Our target is a cytidylyltransferase from Campylobacter cuniculorum, possibly one domain of it: MKRCLAVGVFDLFHYGHLRLFKQIKQKEKNSKLIVAIQKDAFVFKYKPQIKLFYNENQRKEILNSIKEIDELIFYTEVNQIVKEVEFDIFCVGEDQIHKGFEEAILYCKSKNKKILRIKRTPHISSSDIREYLNHQKYNSNEIWG

Our starting binder is this antibody Fv: VH: EVKLVESEGGLVQPGSSMKFSCTASGFTFRSSGMAWVRQVPGKGLEWVANIKGPSGETDYLDSLKSRFIISRDNAKNILYLQMSSLKSEDTATYYCARGDISYLTFYWGQGTTLTVSS VL: DIVMTQSQKFMSTSVGDRVSVTCKASQNILNVLAWYQQKPGQSPKALIYSASNRFSGVPDRFTGSGSGTDFTLTINNVQSEDLAYFCQQLFELPYTFGGGTKLEIK

Predicted complex (target, then binder):
């Protein structure tokens, strides 16, 4: 049975996150999906201005409800977690391209692990959700002028 | 129950070599990061080395990397520390430790004492 | 290397007292700090992770606080045992420890 590894922050869990997991299970039938959630301190370490809505335990609790996920773990850095987990397939979203992912992909290739690129669901992201909510807020406040 | 048991310590002369082992039980050893930490009598604790489970990749305290080798046998659930060119400053209690990435902490064995003296 | 400083090596106290053990990092480590207790003749045992979270089974008389560079372990209702407390950063290699604080119970 093949083991797939996907990593991310997964804050403001949305349909795009769910589609990521479903596409992995569709492309790798009869696989086990391991999802690694980045610990809060390490999100802030590399993006000090970011604002997380849910802490790591809340994000884990939400993902525990997703039937496509077989195992949940935490991670600090992507280029380290690929060396700490037993898996066959590294599943990477098309927008996961920063230096840590490049290093992780190179490591995986050096160990003959498969890289599976997963397409984003169009127009669904945490940024799109924040934009939508801000639009609703401004419309509500326009009465006051 | 997580259990880490280090091999018997010893008294050796400077320049000697020594190898410690640590037998692990109560967790999936092959998937766990492991470490050695030492405690010099009357002084603080010092991380020595770690080794990742699946990859077997290692990290060392820079001052020790030329003389100390961490390794593991995943079939037997044993962690090793091979120490060479020992110096009196290597006198310490050595702890086998399991890293826990979920909590970013160590779980410690009971410790074993190395004395390096002429 | 990140230097972890526990400025008080010894603290005199009495059973039932409240004491605060301090730990200072030489640079910002966010909350990536653990506290350990070591009883005489025993190995260290983890009390607190991520600066403020107690492990299961750790009594609520132990409270961790702080972030960034300044951290405190507060111990309410001090027990009669001669105990030592260490902090450790796991923010980056090498994973360094404070020098430790021993409680002297009078």
């Amino acid at each position: 049975m093949k083991r797939c590894l996907a990593v991310g922050v997964f804050d403001l869990f949305h349909y795009g996150h769910l589609r990521l997991f479903k596409q992995i299970k569709q492309k790798e039938k009869n696989s086990k999906l391991i999802v690694a959630i980045q610990k809060d301190a390490f999100v802030f370490k590399y993006k000090p201005q970011i604002k997380l809505f849910y802490n790591e335990n809340q994000r884990k609790e939400i993902l525990n409800s997703i039937k496509e996920i077989d195992e949940l773990i935490f991670y600090t850095e992507v280029n380290q977690i690929v060396k700490e987990v037993e898996f066959d397939i590294f599943c990477v979203g098309e927008d996961q391209i920063h230096k840590g992912f490049e290093e992780a992909i190179l490591y995986c290739k050096s160990k003959n692990k498969k890289i599976l690129r997963i397409k984003r669901t169009p127009h669904i992201s945490s940024s799109d959700i924040r934009e939508y909510l801000n639009h609703q807020k401004y419309n509500s406040n326009e009465i006051w002028g | 129950e997580v259990k880490l048991v280090e091999s018997e310590g010893g008294l050796v002369q400077p320049g000697s070599s020594m190898k410690f082992s640590c037998t692990a039980s109560g967790f999936t050893f092959r998937s766990s990061g492991m470490a050695w930490v030492r405690q010099v009598p009357g002084k603080g604790l010092e991380w020595v080395a770690n080794i990742k489970g699946p990859s077997g990749e290692t990290d060392y305290l820079d001052s020790l990397k030329s003389r100390f080798i961490i390794s593991r046998d995943n079939a037997k659930n044993i962690l090793y520390l091979q120490m060479s060119s020992l110096k009196s400053e290597d006198t310490a209690t050595y702890y086998c430790a399991r890293g826990d990435i979920s909590y970013l902490t160590f779980y410690w064995g009971q410790g074993t004492t190395l004395t390096v003296s002429s | 290397d990140i230097v972890m400083t526990q400025s008080q090596k010894f603290m005199s106290t009495s059973v039932g007292d409240r004491v605060s053990v301090t730990c200072k990092a030489s640079q910002n480590i966010l909350n990536v700090l653990a506290w350990y207790q070591q009883k005489p003749g025993q190995s260290p045992k983890a009390l607190i992770y991520s600066a403020s979270n107690r492990f299961s089974g750790v009594p609520d008389r132990f409270t961790g606080s702080g972030s960034g560079t300044d951290f405190t372990l507060t111990i309410n209702n001090v027990q009669s045992e001669d105990l030592a407390y260490f902090c450790q950063q796991l923010f980056e290699l090498p994973y360094t420890f404070g020098g430790g604080t021993k409680l002297e119970i009078k």

Antibody residues carry VH or VL and are numbered sequentially along each chain; unlabeled residues belong to the target. The structures and their effects on binding are computed, and none has been tested experimentally.

Let's look at the site. On one side, VH CDR-H2 lies against the helical Q80, K83 and E84 and the loop that follows, where VH R30 pairs with E86. In the middle, CDR-H3 meets K39, Y75 and T76. On the other side, VL covers a helix bearing A41, F42, F44 and K45. Each candidate is made from, and compared with, the best design so far, which we call the parent.

## Candidate 1: VH 104

We begin with VH L104→Q, which is predicted to impair binding. The leucine packs against K39 and T76, while the glutamine version has no reliable pose. A polar amide may be a poor substitute against the carbon-rich parts of those side chains. We keep the starting design.

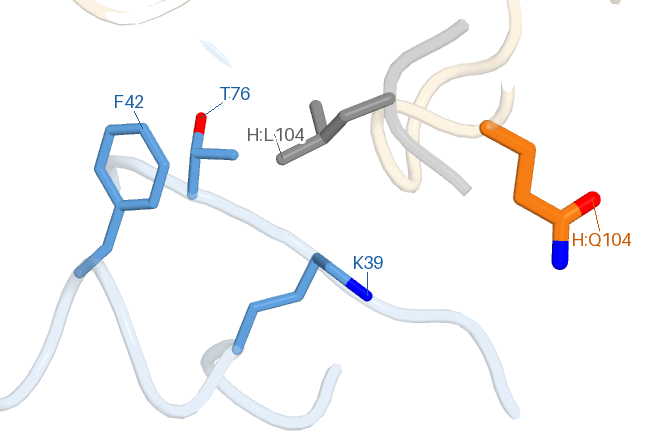
VH L104→Q is laid onto the parent's pose near K39, F42 and T76, with the old side chain gray, the new one orange and target residues blue. Dashes in these pictures mark polar contacts in a single prediction; the text counts only contacts that most of the models share.

## Candidate 2: VH 102 and 104

VH S102→M/L104→R is expected to reduce affinity. In the parent, the VH S102 backbone hydrogen-bonds to K39, beside the leucine. The candidate's placement is uncertain. Arginine would bring positive charge close to a lysine, but we cannot separate its effect from the methionine's.

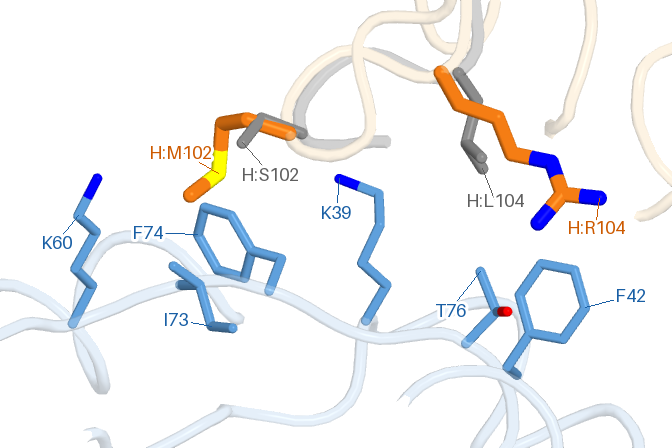
VH S102→M/L104→R is laid onto the parent's pose near K39, F42, F74 and T76.

## Candidate 3: VH 52

Next comes VH K52→T, and it is predicted to improve binding. The lysine's hydrogen bond to Q80 gives way to one from threonine to the K83 backbone, while packing on K83 and E84 persists. Nearby, VH E57 trades its salt bridge with K83 for one with K111 and engages Y107, and VH S55 loses its backbone-to-backbone bond with K83. Removing a positive charge beside K83 may help. This becomes the parent.

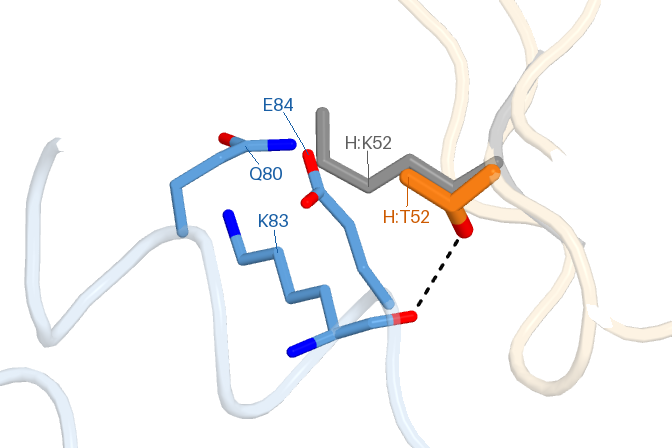
VH K52→T is shown with Q80, K83 and E84.

## Candidate 4: VH 54

VH P54→A is expected to enhance affinity. Proline packs against E84, V85 and E86, but has no backbone NH to donate. Alanine still rests on V85 and E86 and makes backbone-to-backbone hydrogen bonds with K83 and E84. The backbones of VH G33 and VH G53 now bond to E84 as well. This closer fit plausibly outweighs the lost bonds from VH T52 to K83 and VH E57 to Y107. We carry the alanine forward.

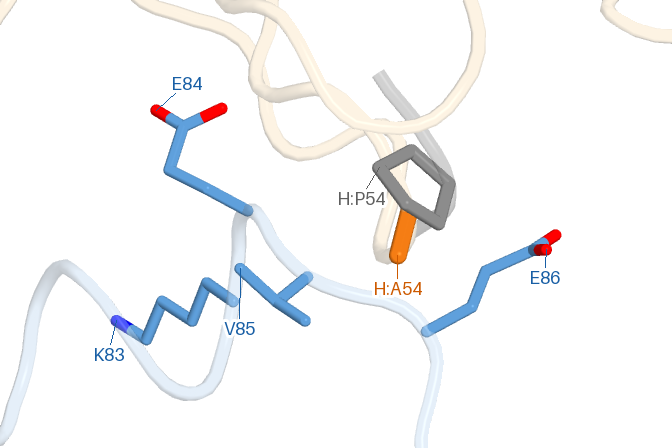
VH P54→A is shown with K83, E84, V85 and E86.

## Candidate 5: VH 55

With VH S55→I, binding is predicted to be severely impaired. Serine hydrogen-bonds to the K83 backbone through both its own backbone and its hydroxyl, and packs on K83 and Y107. Isoleucine yields no dependable pose. It lacks the hydroxyl and is probably too bulky for this turn.

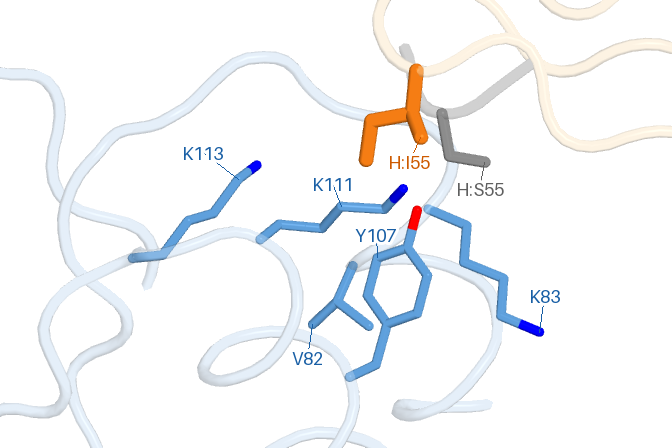
VH S55→I is shown with K83, Y107, K111 and K113.

## Candidate 6: VH 33

VH G33→D is expected to reduce affinity sharply. Where the glycine backbone bonds to E84, aspartate presses a negative charge against that glutamate. The bond from VH G53 to E84 also disappears, as does VH S55's packing on Y107. Repulsion and crowding are the likely causes.

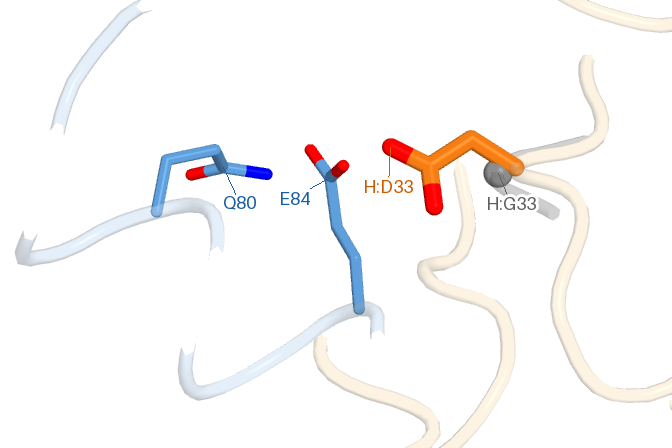
VH G33→D is shown with Q80 and E84.

## Candidate 7: VH 52 and 53

For VH T52→I/G53→R, we see a large predicted impairment of binding. The parent's threonine packs on K83 and E84, and its glycine backbone bonds to E84; the candidate cannot be placed with confidence. Arginine might seem a natural partner for glutamate, but there may be no room for it. Either swap could be responsible.

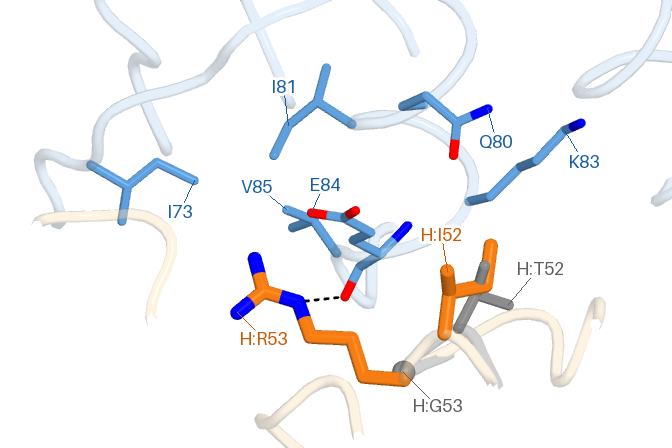
VH T52→I/G53→R is shown with Q80, K83, E84 and V85.

## Candidate 8: VH 30 and 53

VH R30→Q/G53→P is expected to reduce affinity greatly. No trustworthy pose emerges, so we reason from the parent. Glutamine cannot keep arginine's salt bridge with E86, and proline cannot donate glycine's backbone hydrogen bond to E84. Both losses may contribute.

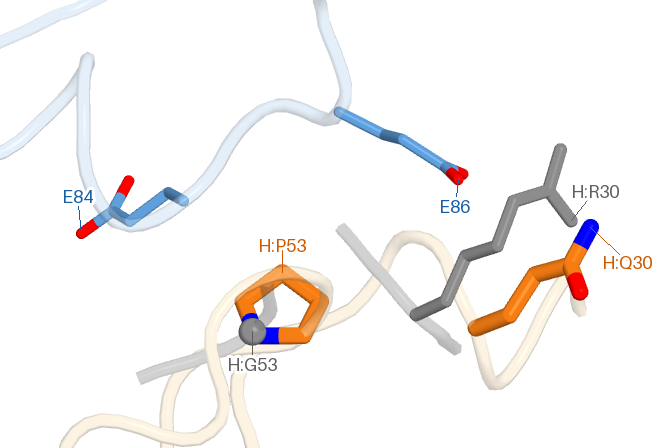
VH R30→Q/G53→P is shown with E84 and E86.

## Candidate 9: VH 52 and VL 90

Now VH T52→F/VL L90→I, a pair predicted to improve binding. Phenylalanine keeps the packing on K83 and E84 and extends it to Q80, while VL 90 only grazes F42 before and after. A flat ring lying across those long side chains is an appealing explanation, though neither swap is tested alone. Both enter the parent.

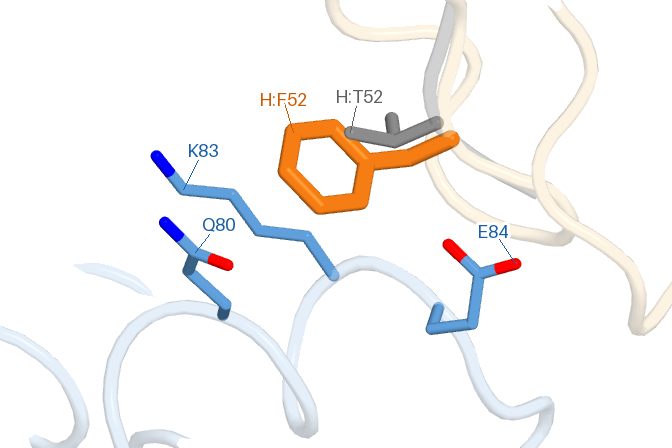
VH T52→F is shown with Q80, K83 and E84.

## Candidate 10: VL 92

VL E92→D is expected to leave affinity essentially unchanged. Glutamate hardly reaches K45, whereas aspartate forms a salt bridge with it. Such a pair may gain little over leaving both charges in water. The parent stays.

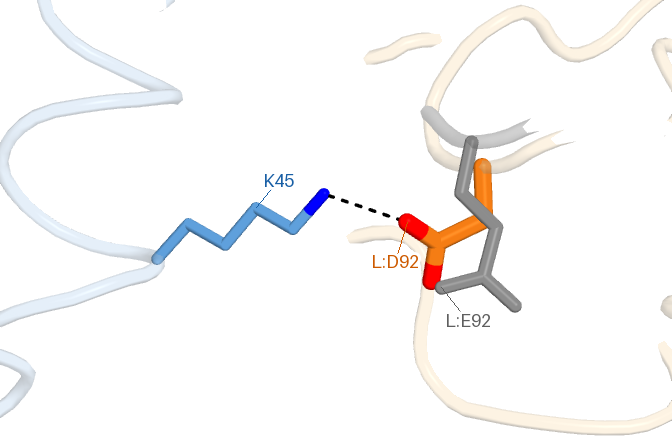
VL E92→D is shown with K45.

## Candidate 11: VH 30 and VL 32

The combination VH R30→L/VL V32→I is predicted to impair binding. Leucine gives up the E86 salt bridge and only brushes E84 and E86. Isoleucine turns valine's faint contact with A41 and F42 into proper packing, but VL L30 loses A41. VH E57 also gains a salt bridge with K111. Losing the arginine may be the main cost, although the pair cannot establish that.

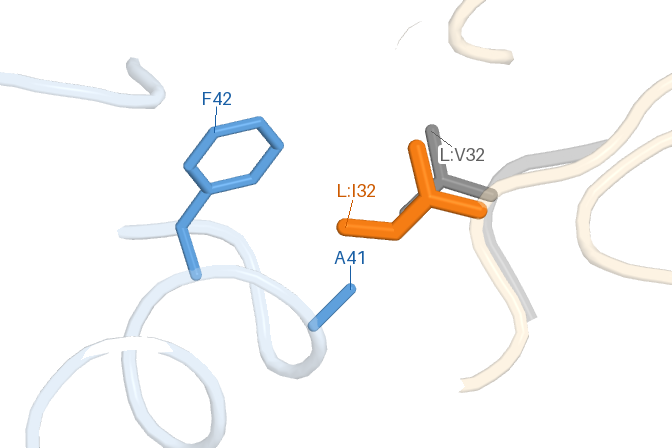
VL V32→I is shown with A41 and F42.

## Candidate 12: VH 99 and VL 33

VH G99→Y/VL L33→V is expected to enhance affinity. Neither original residue has a lasting target contact. Tyrosine just reaches T76, valine stays clear of the target, and VH I101 gains packing on T76. These contacts explain little, so the benefit may come indirectly from loop shape. We keep both swaps.

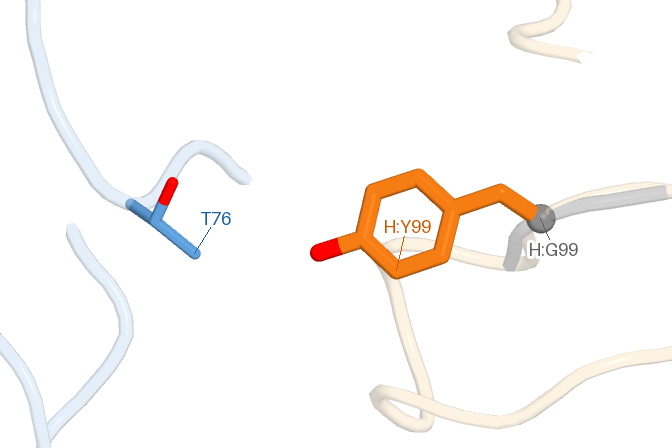
VH G99→Y is shown with T76.

## Candidate 13: VH 55 and VL 92

VH S55→F/VL E92→P is predicted to impair binding severely. The parent's serine bonds to the K83 backbone, its glutamate only skims K45, and the candidate has no convincing pose. The result echoes isoleucine at VH 55, suggesting that bulk is unwelcome there, though proline could also distort CDR-L3.

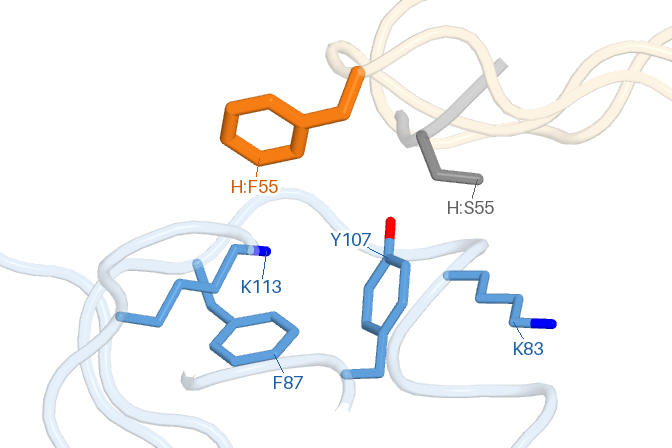
VH S55→F is shown with K83, F87, Y107 and K113.

## Candidate 14: VL 93

Expected affinity holds about level with VL L93→P. Neither residue keeps a steady contact with the target. Elsewhere, VL V32 gains packing on F42 while VH I101 loses it on T76, perhaps an even trade. We retain the leucine.

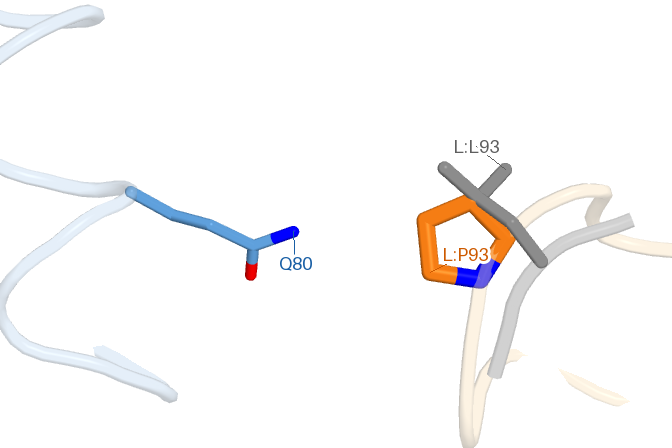
VL L93→P is shown with Q80.

## Candidate 15: VL 92

We revisit VL E92→D on the current parent, and predicted binding again scarcely moves. Aspartate once more turns a marginal contact with K45 into a salt bridge. An added contact need not mean an added benefit, and the glutamate stays.

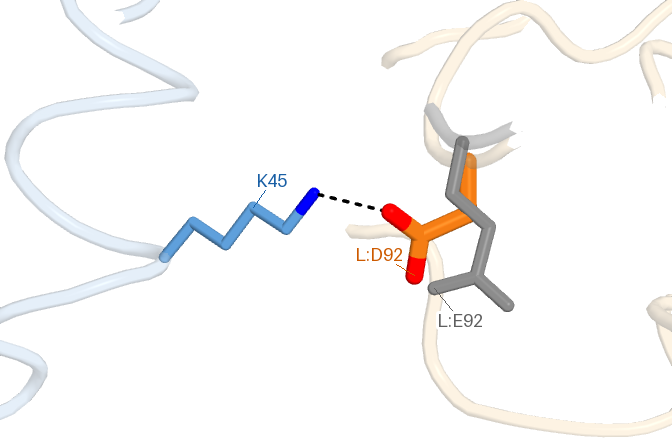
VL E92→D is shown with K45 in the current parent's background.

## Candidate 16: VH 54

VH A54→N is expected to reduce affinity. Asparagine preserves the backbone bond with E84 and the packing on V85 and E86. It also makes a backbone bond with K83, and VH S31 gains a hydrogen bond to the E86 backbone. These contacts do not explain the loss; perhaps the larger amide is costly to take out of water.

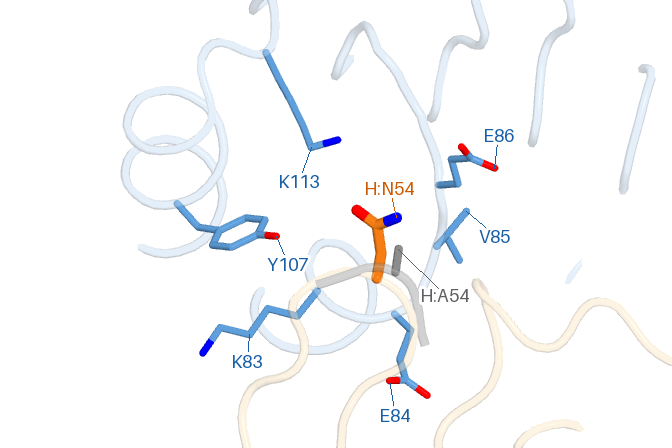
VH A54→N is shown with K83, E84, V85 and E86.

## Candidate 17: VH 52

VH F52→H is predicted to impair binding. Histidine packs on Q80, K83 and E84, just as phenylalanine does, and adds hydrogen bonds to Q80 and E84. Those bonds may not repay the cost of burying a more polar ring. We keep the phenylalanine.

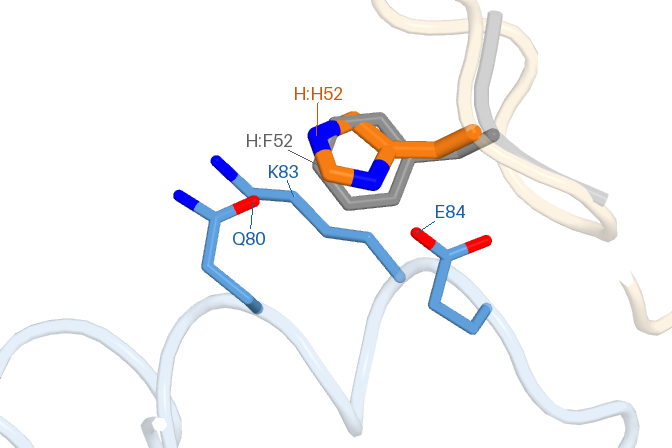
VH F52→H is shown with Q80, K83 and E84.

## What this target wants

The best design is candidate 12, carrying VH K52→F/P54→A/G99→Y and VL L33→V/L90→I. It has a confidently modeled interface and is expected to bind far better than our starting point.

Here is its sequence: VH: EVKLVESEGGLVQPGSSMKFSCTASGFTFRSSGMAWVRQVPGKGLEWVANIFGASGETDYLDSLKSRFIISRDNAKNILYLQMSSLKSEDTATYYCARYDISYLTFYWGQGTTLTVSS VL: DIVMTQSQKFMSTSVGDRVSVTCKASQNILNVVAWYQQKPGQSPKALIYSASNRFSGVPDRFTGSGSGTDFTLTINNVQSEDLAYFCQQIFELPYTFGGGTKLEIK

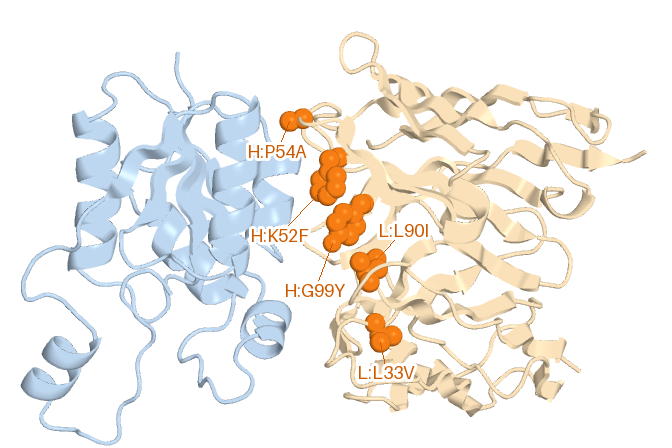
The final complex is shown with the target pale blue, the binder pale orange and the side chains that differ from the start as orange spheres.

The predictions favor a close backbone fit around K83 and E84. That means glycine at VH 33 and 53, a small alanine at VH 54, and serine at VH 55 to bond with the K83 backbone. Beside them, they favor a nonpolar ring at VH 52 across Q80, K83 and E84. The modeled charge pairs join VH R30 to E86 and VH E57 to K83.

In the middle, VH I101 covers F74, Y75 and T76, the VH S102 backbone holds K39, and a hydrophobic VH L104 packs on K39 and F42. VL L30 lies against A41, F44 and K45, while VL F91 packs on K45 and bonds to it through its backbone. VH Y99, VL V33 and VL I90 are worth keeping, though their individual contributions are unresolved.

The predictions argue against negative charge beside E84, bulk in the VH 53–55 turn, proline at VH 54 and probably 53, and polar replacements for VH F52 or VH L104. They also give us little reason to chase extra hydrogen bonds or a salt bridge with K45 for their own sake.